The starting design is an antibody Fv modelled against a colicin D immunity protein domain-containing protein from Saprospira grandis. It lies across a largely helical face of the target, with CDR-H3 at the centre of the interface and the light chain alongside.

Target sequence, which may be one domain of the protein: MLKKIATDINRLADMIWGEDYYDETEIDEFATAIDVDLGLYQLDSRKRYDPELEELRLKFIKILADWESIR

Starting design: VH: EVQLVESGGGLVQPGGSLRLSCATSGYISDEGSMHWMRQAPGKGLEWVAGIELDDGSTSYADSVKGRFTISVDKSKNTLYLQMNSLRAEDTAVYYCARSPFTLTGPPTQVFQVWGQGTLVTVSS VL: DIQMTQSPSSLSASVGDRVTITCRASQDISKYLNWYQQKPGKAPKLLIYYADRLNSGVPSRFSGSGSGTDYTLTISSLQPEDFATYYCQQGYSSVSTFGAGTKVEIK

Structure prediction before any mutation:
Amino acid sequence: MLKKIATDINRLADMIWGEDYYDETEIDEFATAIDVDLGLYQLDSRKRYDPELEELRLKFIKILADWESIR
Amino acid sequence: EVQLVESGGGLVQPGGSLRLSCATSGYISDEGSMHWMRQAPGKGLEWVAGIELDDGSTSYADSVKGRFTISVDKSKNTLYLQMNSLRAEDTAVYYCARSPFTLTGPPTQVFQVWGQGTLVTVSS
Amino acid sequence: DIQMTQSPSSLSASVGDRVTITCRASQDISKYLNWYQQKPGKAPKLLIYYADRLNSGVPSRFSGSGSGTDYTLTISSLQPEDFATYYCQQGYSSVSTFGAGTKVEIK
């Protein structure tokens, strides 16, 4: 469900920029899980274009780029 | 919801050839990968071959290298497995499957969507 | 190739039992480990992906854990529909491999 993916994306941002410490492996593993979830949702969907999915992908790509810039 | 349907299985003599097809109810995009698995009667699952949909890169199990060719025709939404120089040990139910695209790290192979299988029997 | 050693090869259990199946990879596969359920005459069904994430529509009694080389599938309370063969599979390498399977039978 896209709601769960959206929640996980926000949590990823919190793991990177939030108050609690998470090591690089924990962040990488969670990011990988979100990446797989997005791909699996698209395969399960009959839509050739899904604007809600695309919005979440763009948000996720930005978070990944930010993470790469500081790791 | 997306469906995969294999066809082209049958009885063939050792040394013969057969081409399997896997039709998809959706479209085949440039994202992710498609794969063939097989399962000999009463045995476990074995990955056979895969193709990356973005660049057409192929991979094969050692047991089939040089004999089998995986390919895709995106205009027909169909995956193929050309099987040559068939042997008795190639007897199995053959499944096609689709795996998602991922943005980060090495491509992960998660077989979310499977066909029903098609039986290939290699026997004199 | 990455070898997947799955154990046990079979087990007998009663409805309501907690069942644990293990899978060991011959090298670190970084949680690229999936679990499938297969019933006779049917295609395999994805249960768990990326070691511990539940596929859509799969009951919450199924769970996965592990990292590195050692992975576990757990069924917290076995139901009649769970009698099947279970396979682990690594998706780390372009050459994917499956475990030999674990047949779960009624006691």

All structures and binding outcomes described here are computational predictions, not experimental measurements. Numbering is sequential along each chain; binder residues are marked VH or VL, and unmarked residues are the target's.

CDR-H3 covers D35, V36, G39, L40 and L43 and reaches across to F60, I61 and L64. CDR-H1 meets Q42, R48 and R57, while VL rests on the stretch from E29 to L40 and reaches D8. Each mutant is compared with the baseline, the best design so far.

## Mutant 1: VL Y32F/R53K

VL Y32 rests on T32. VL R53 forms salt bridges with D8 and D37 and lies against A33, close to the like charge of K4. Swapping both likely makes the binder neither tighter nor looser, and the baseline stands. The phenylalanine still meets T32, and the lysine keeps the D37 bridge but loses D8. Preserving the ring and the positive charge appears sufficient.

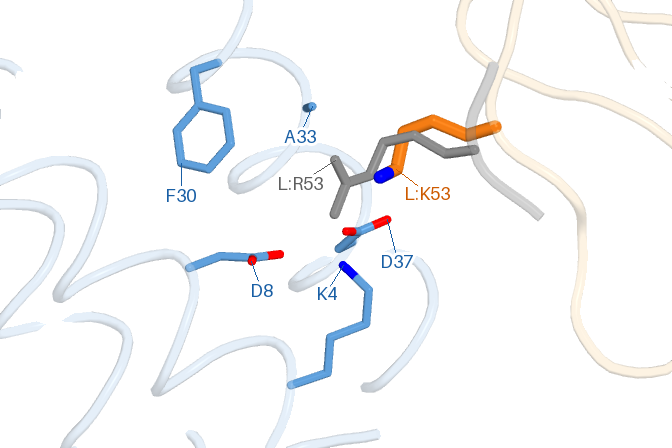
VL R53K beside K4, D8, A33 and D37, with the old side chain gray, the new one orange and target residues blue. Throughout, dashed lines are the polar contacts of just the one model drawn; the discussion ignores those that don't recur across predictions.

## Mutant 2: VH T104Y with VL Y32R

VH T104 hydrogen-bonds to D35 through both backbone and side chain and touches L64; VL Y32 lies on T32. For this pair of swaps, predicted binding is higher, and both enter the baseline. VH Y104 keeps the backbone bond, adds a hydrogen bond to D28, and spreads over A31, T32, D35, L64 and W67. VL R32 only grazes T32. The tyrosine's broad footprint is the likelier cause, although the swaps are not separated.

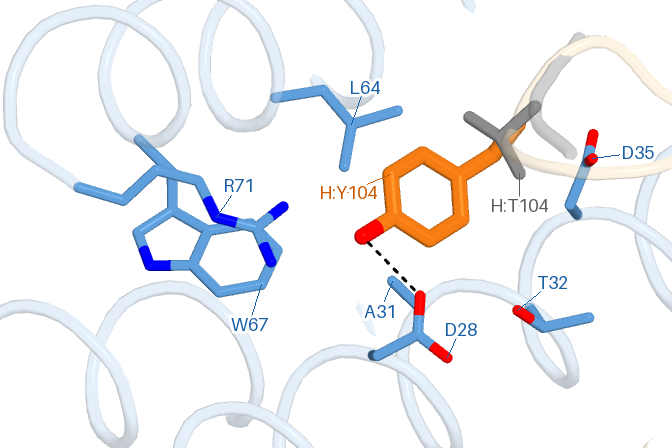
VH T104Y with D28, A31, T32, D35, L64 and W67.

## Mutant 3: VH Y104H

Histidine replaces the tyrosine that spans the surface from D28 to W67. With this swap, the binder is expected to underperform the baseline. The hydrogen bonds to D28 and D35 survive, but packing against D28 and W67 is lost. The site seems to reward a ring large enough to cover it.

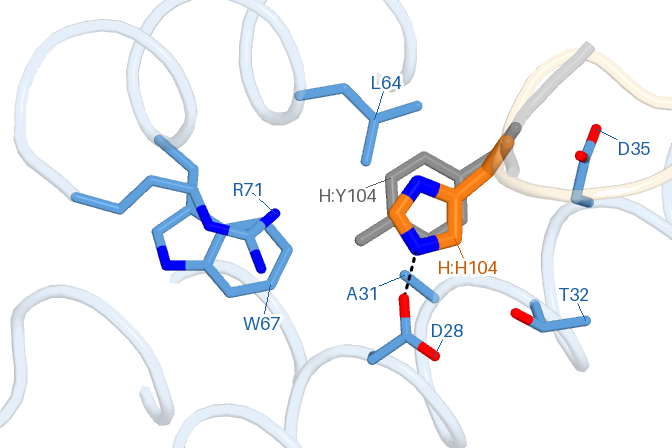
VH Y104H among D28, A31, T32, D35, L64 and W67.

## Mutant 4: VH F101H with VL Y49H

VH F101 skims D35, G39 and R57, while the framework residue VL Y49 packs against V36 and L40 and hydrogen-bonds to D37. Swap in both histidines and the binder ends up weaker in the model. VL H49 keeps the same partners, VH H101 remains peripheral, and VH Q112 loses its bond to the L40 backbone. Smaller, more polar rings may pack less well, but neither swap can be singled out.

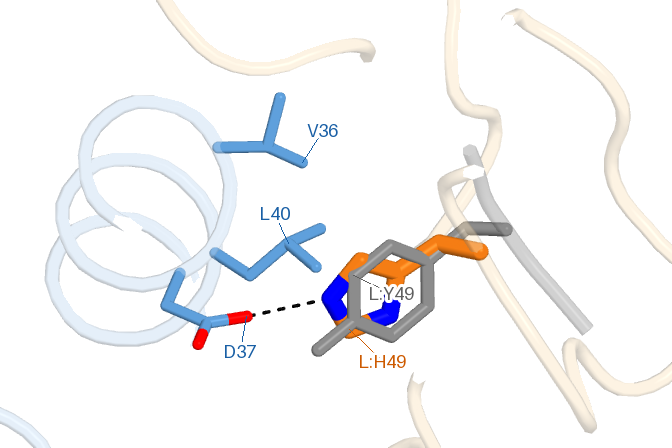
VL Y49H next to V36, D37 and L40.

## Mutant 5: VH E31D

VH E31 hydrogen-bonds to Q42 and forms a salt bridge with R57. Shortening it to aspartate leaves predicted affinity where it was, and the glutamate stays. VH D31 makes no steady contact with the target, so these interactions probably contribute little, as is common for polar pairs competing with water.

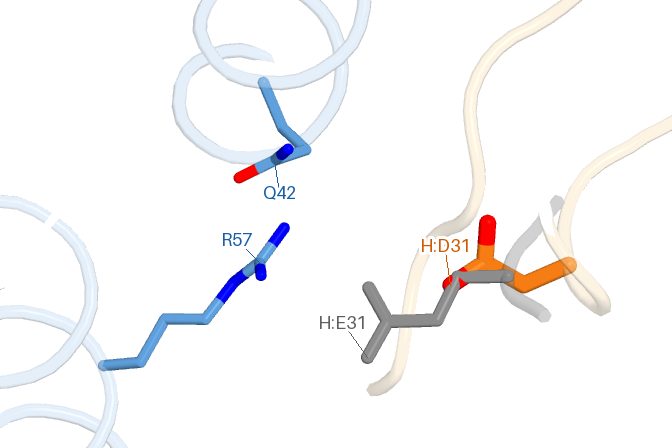
VH E31D with Q42 and R57.

## Mutant 6: VH Y104W

Tryptophan takes the place of the tyrosine that bonds to D28 and covers A31, L64 and W67. Computed binding holds steady, so tyrosine is retained. The indole preserves the D28 hydrogen bond and the W67 contact and also reaches E68. Either large aromatic with a hydrogen-bond donor appears to satisfy this site.

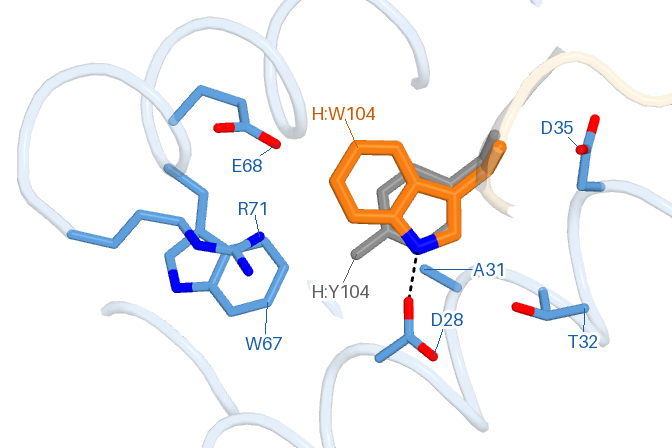
VH Y104W with D28, A31, T32, D35, W67 and E68.

## Mutant 7: VL Y49F

This swap removes the hydroxyl through which VL Y49, seated on V36 and L40, bonds to D37. The mutant is predicted to fall short of the baseline. Phenylalanine packs against all three residues but cannot donate a hydrogen bond, which suggests that the bond to D37 matters.

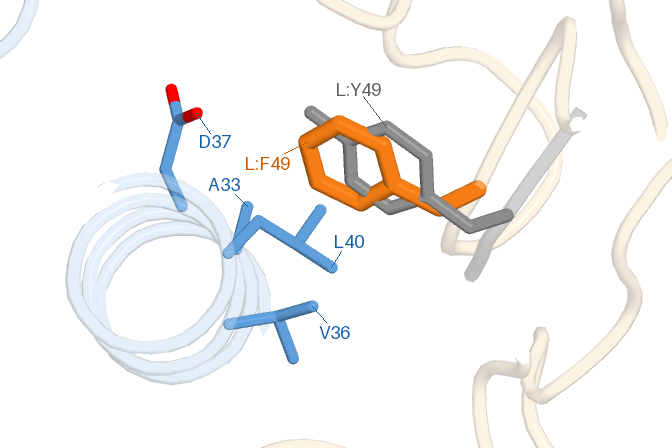
VL Y49F beside A33, V36, D37 and L40.

## Mutant 8: VH F101M

VH F101 makes only glancing contact with D35, G39 and R57. Put methionine there and the binder is expected to bind much like the baseline, which is kept. The new side chain brushes G39 and R57, and VH E31 loses its bond to Q42. A ring seems dispensable at so lightly engaged a position.

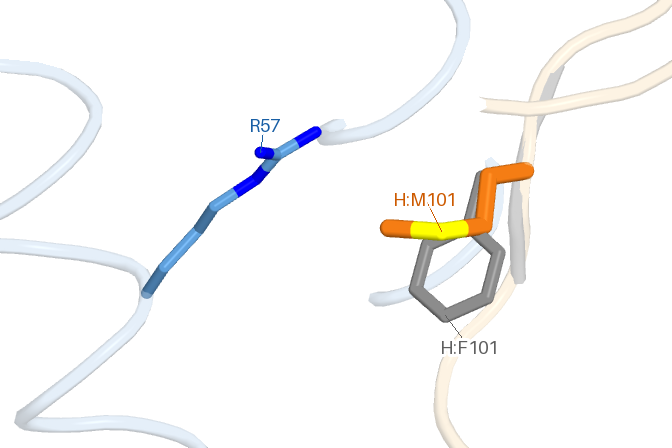
VH F101M near R57.

## Mutant 9: VL R32Y/R53Y

VL R32 hardly meets T32, whereas VL R53 bridges to D8 and D37. Tyrosines at both positions likely make a looser binder. VL Y32 regains its packing on T32 and VL Y53 rests on A33, but both salt bridges vanish. Lost charge pairing is a plausible cause, though the paired swaps leave it unproven.

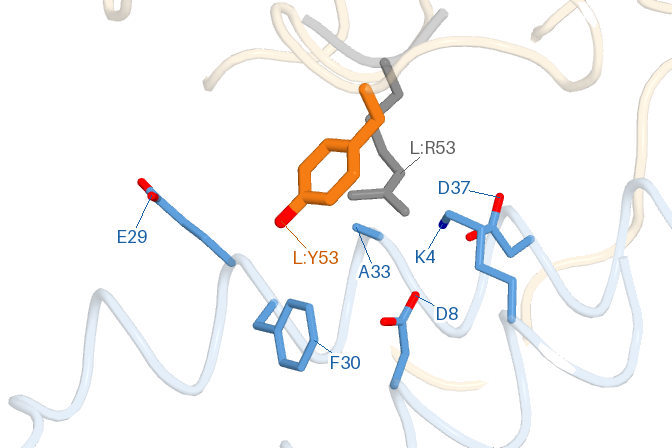
VL R53Y with K4, D8, A33 and D37.

## Mutant 10: VH S29I/Y104S

VH S29 has no steady target contact, while VH Y104 covers the patch between D28 and W67. For S29I/Y104S, predicted binding is lower. VH I29 stays clear of the target, and VH S104 retreats to D35 and L64, much like the original threonine. The uncovered patch probably explains the drop, although VH Y27 also loses its packing on R48.

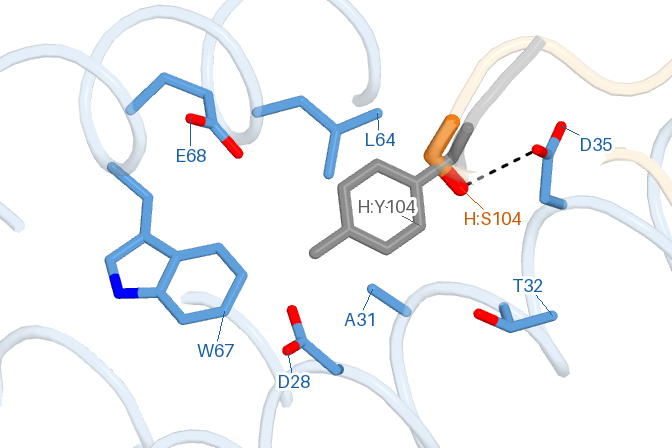
VH Y104S with D28, A31, T32, D35, L64 and W67.

## Mutant 11: VH S99T

VH S99, near the base of CDR-H3, only brushes L43. With threonine here, the binder is expected to trail the baseline. The contact is just as faint and does not explain the result; a branched side chain may disturb the loop's shape.

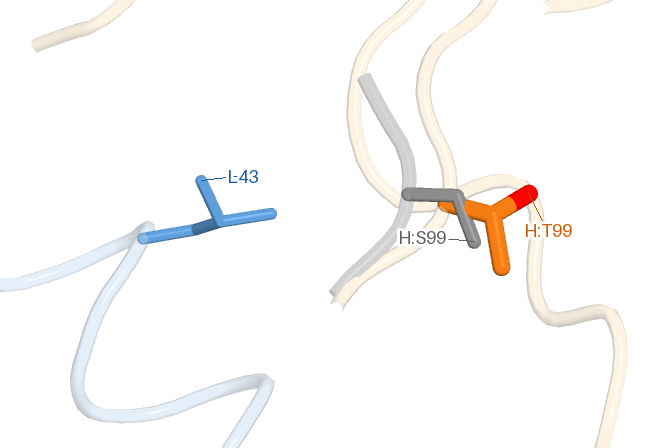
VH S99T near L43.

## Mutant 12: VH L103Y

VH L103 packs against I61 and bonds to D35 through its backbone. Swap in tyrosine and modelled binding matches the baseline, so leucine stays. The tyrosine keeps both interactions and adds packing and a hydrogen bond with R57. The new bond may merely repay the cost of taking polar groups out of water.

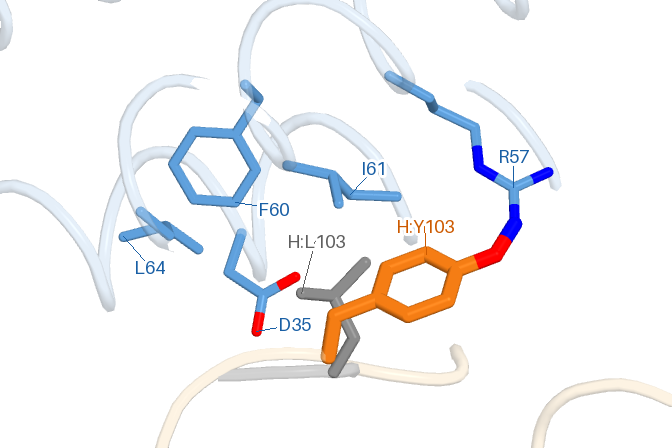
VH L103Y with D35, R57, F60, I61 and L64.

## Mutant 13: VH Y27Q/S99L

In the baseline, VH Y27 lies against K47 and R48 and hydrogen-bonds to their backbone, and VH S99 skims L43. These swaps likely make a much looser binder. The mutant cannot be placed reliably on the target, so its contacts are unknown. Losing the loop contact or crowding the base of CDR-H3 could each be responsible.

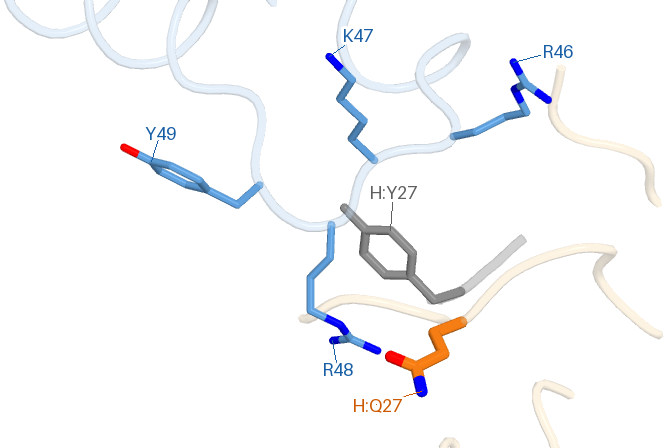
VH Y27Q, laid onto the earlier design's pose, with the target's R46, K47, R48 and Y49.

## Mutant 14: VL Y49N

Asparagine replaces the tyrosine that covers V36 and L40 and bonds to D37. Predicted binding is far lower. Only the L40 contact remains, and VH Q112 again loses its bond to the L40 backbone. With the phenylalanine and histidine mutants, this suggests that the site needs both a full-sized ring and a donor that reaches D37.

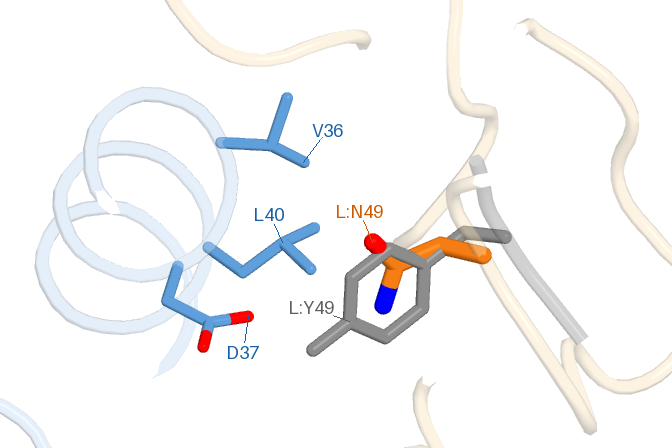
VL Y49N with V36, D37 and L40.

## Mutant 15: VH F101Y/Q112Y

VH F101 skims D35, G39 and R57. VH Q112 packs against L40 and L43 and hydrogen-bonds to D44 and the L40 backbone. With both tyrosines, the binder is predicted to outbind the baseline by a wide margin, and both are carried forward. VH Y101 stays peripheral. VH Y112 gives up the backbone bond but packs against L40, L43 and D44 while still bonding to D44. A ring on the leucines with a hydroxyl for the aspartate could explain the gain, though neither swap is tested alone.

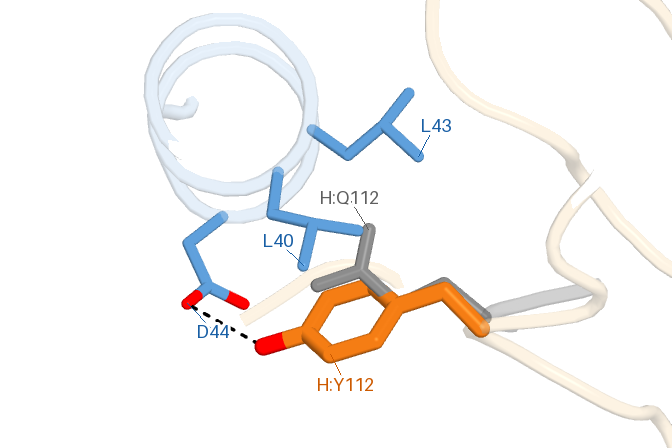
VH Q112Y against L40, L43 and D44.

## Mutant 16: VL R53T

VL R53 rests on A33 and pairs with D8 and D37. Swap in threonine and the binder ends up far weaker by prediction. The short, neutral side chain scarcely reaches D37 and forms no salt bridge. This single swap supports the need for a long, positive residue here, despite the nearby K4.

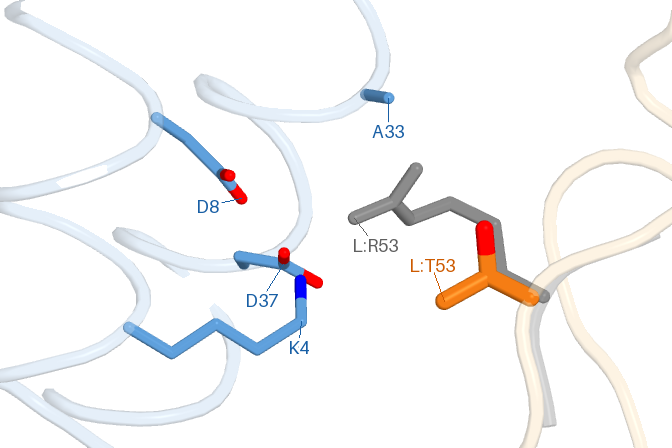
VL R53T with K4, D8, A33 and D37.

## Mutant 17: VL Y50M

VL Y50 packs against T32 and A33. Methionine likely makes the binder tighter, and it joins the baseline. Its partners are the same, but elsewhere VH T108 meets T32, VH Y101 packs against R57 and VH E31 regains Q42, while VL K31 loses its salt bridge to E29. The slimmer, flexible side chain may let the neighbouring loops settle closer.

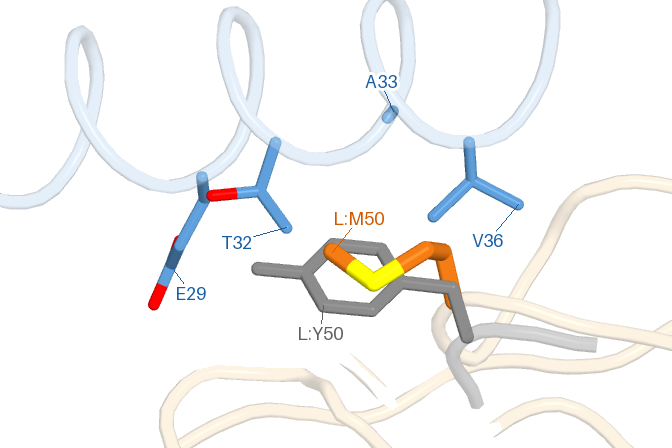
VL Y50M with E29, T32, A33 and V36.

## Mutant 18: VH L103F/Y112F

VH L103 now packs against F60 and I61, and VH Y112 covers L40 and L43 and bonds to D44. For the two phenylalanines, computed binding is lower, so neither is kept. VH F103 trades F60 for L64, VH F112 keeps its packing but loses the D44 bond, and VH P100 loses L43. Since VH 103 tolerated tyrosine, the missing hydroxyl at VH 112 is the likelier cause, though it is not isolated.

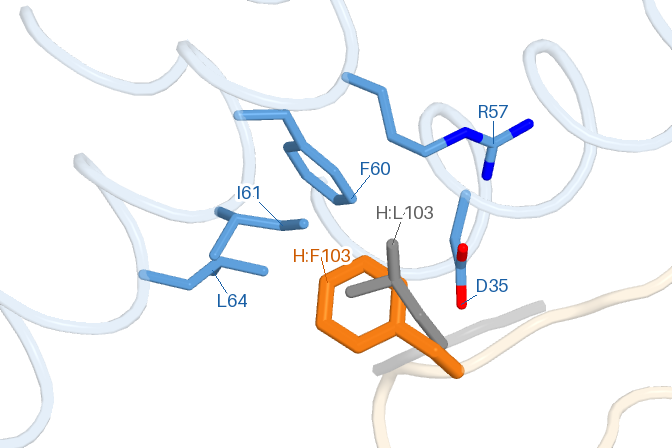
VH L103F with D35, R57, F60, I61 and L64.

## The resulting design

The best design overall is mutant 17, carrying VH F101Y/T104Y/Q112Y and VL Y32R/Y50M. It is predicted to bind far better than the start, with a confidently modelled interface in which VL R32 now forms a salt bridge with D28 and a hydrogen bond with T32.

Final design: VH: EVQLVESGGGLVQPGGSLRLSCATSGYISDEGSMHWMRQAPGKGLEWVAGIELDDGSTSYADSVKGRFTISVDKSKNTLYLQMNSLRAEDTAVYYCARSPYTLYGPPTQVFYVWGQGTLVTVSS VL: DIQMTQSPSSLSASVGDRVTITCRASQDISKRLNWYQQKPGKAPKLLIYMADRLNSGVPSRFSGSGSGTDYTLTISSLQPEDFATYYCQQGYSSVSTFGAGTKVEIK

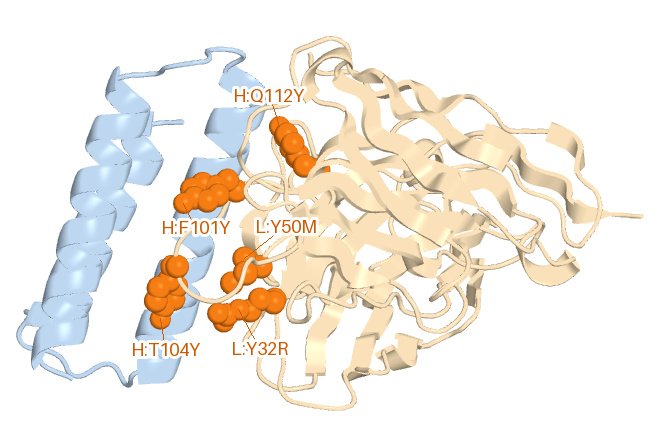
The final complex, with the target pale blue, the binder pale orange and side chains that differ from the start as orange spheres.

On this target, the predictions favor aromatic side chains that cover a hydrophobic patch while hydrogen-bonding to an aspartate at its edge. Tyrosine or tryptophan at VH 104 does this for L64, W67 and D28; tyrosine at VL 49 for V36, L40 and D37; and, on less direct evidence, tyrosine at VH 112 for L40, L43 and D44. They also favor a long, positive side chain at VL 53, facing D8 and D37, and methionine over tyrosine at VL 50, against T32 and A33. The backbone bonds from VH 103 and 104 to D35 persist from start to finish, while the side chains at VH 31, 101 and 103 allow some latitude.

The changes to avoid, by the same predictions, are shrinking the ring at VH 104 or VL 49, removing the hydroxyl at VL 49 and probably VH 112, neutralising VL 53, and enlarging VH S99.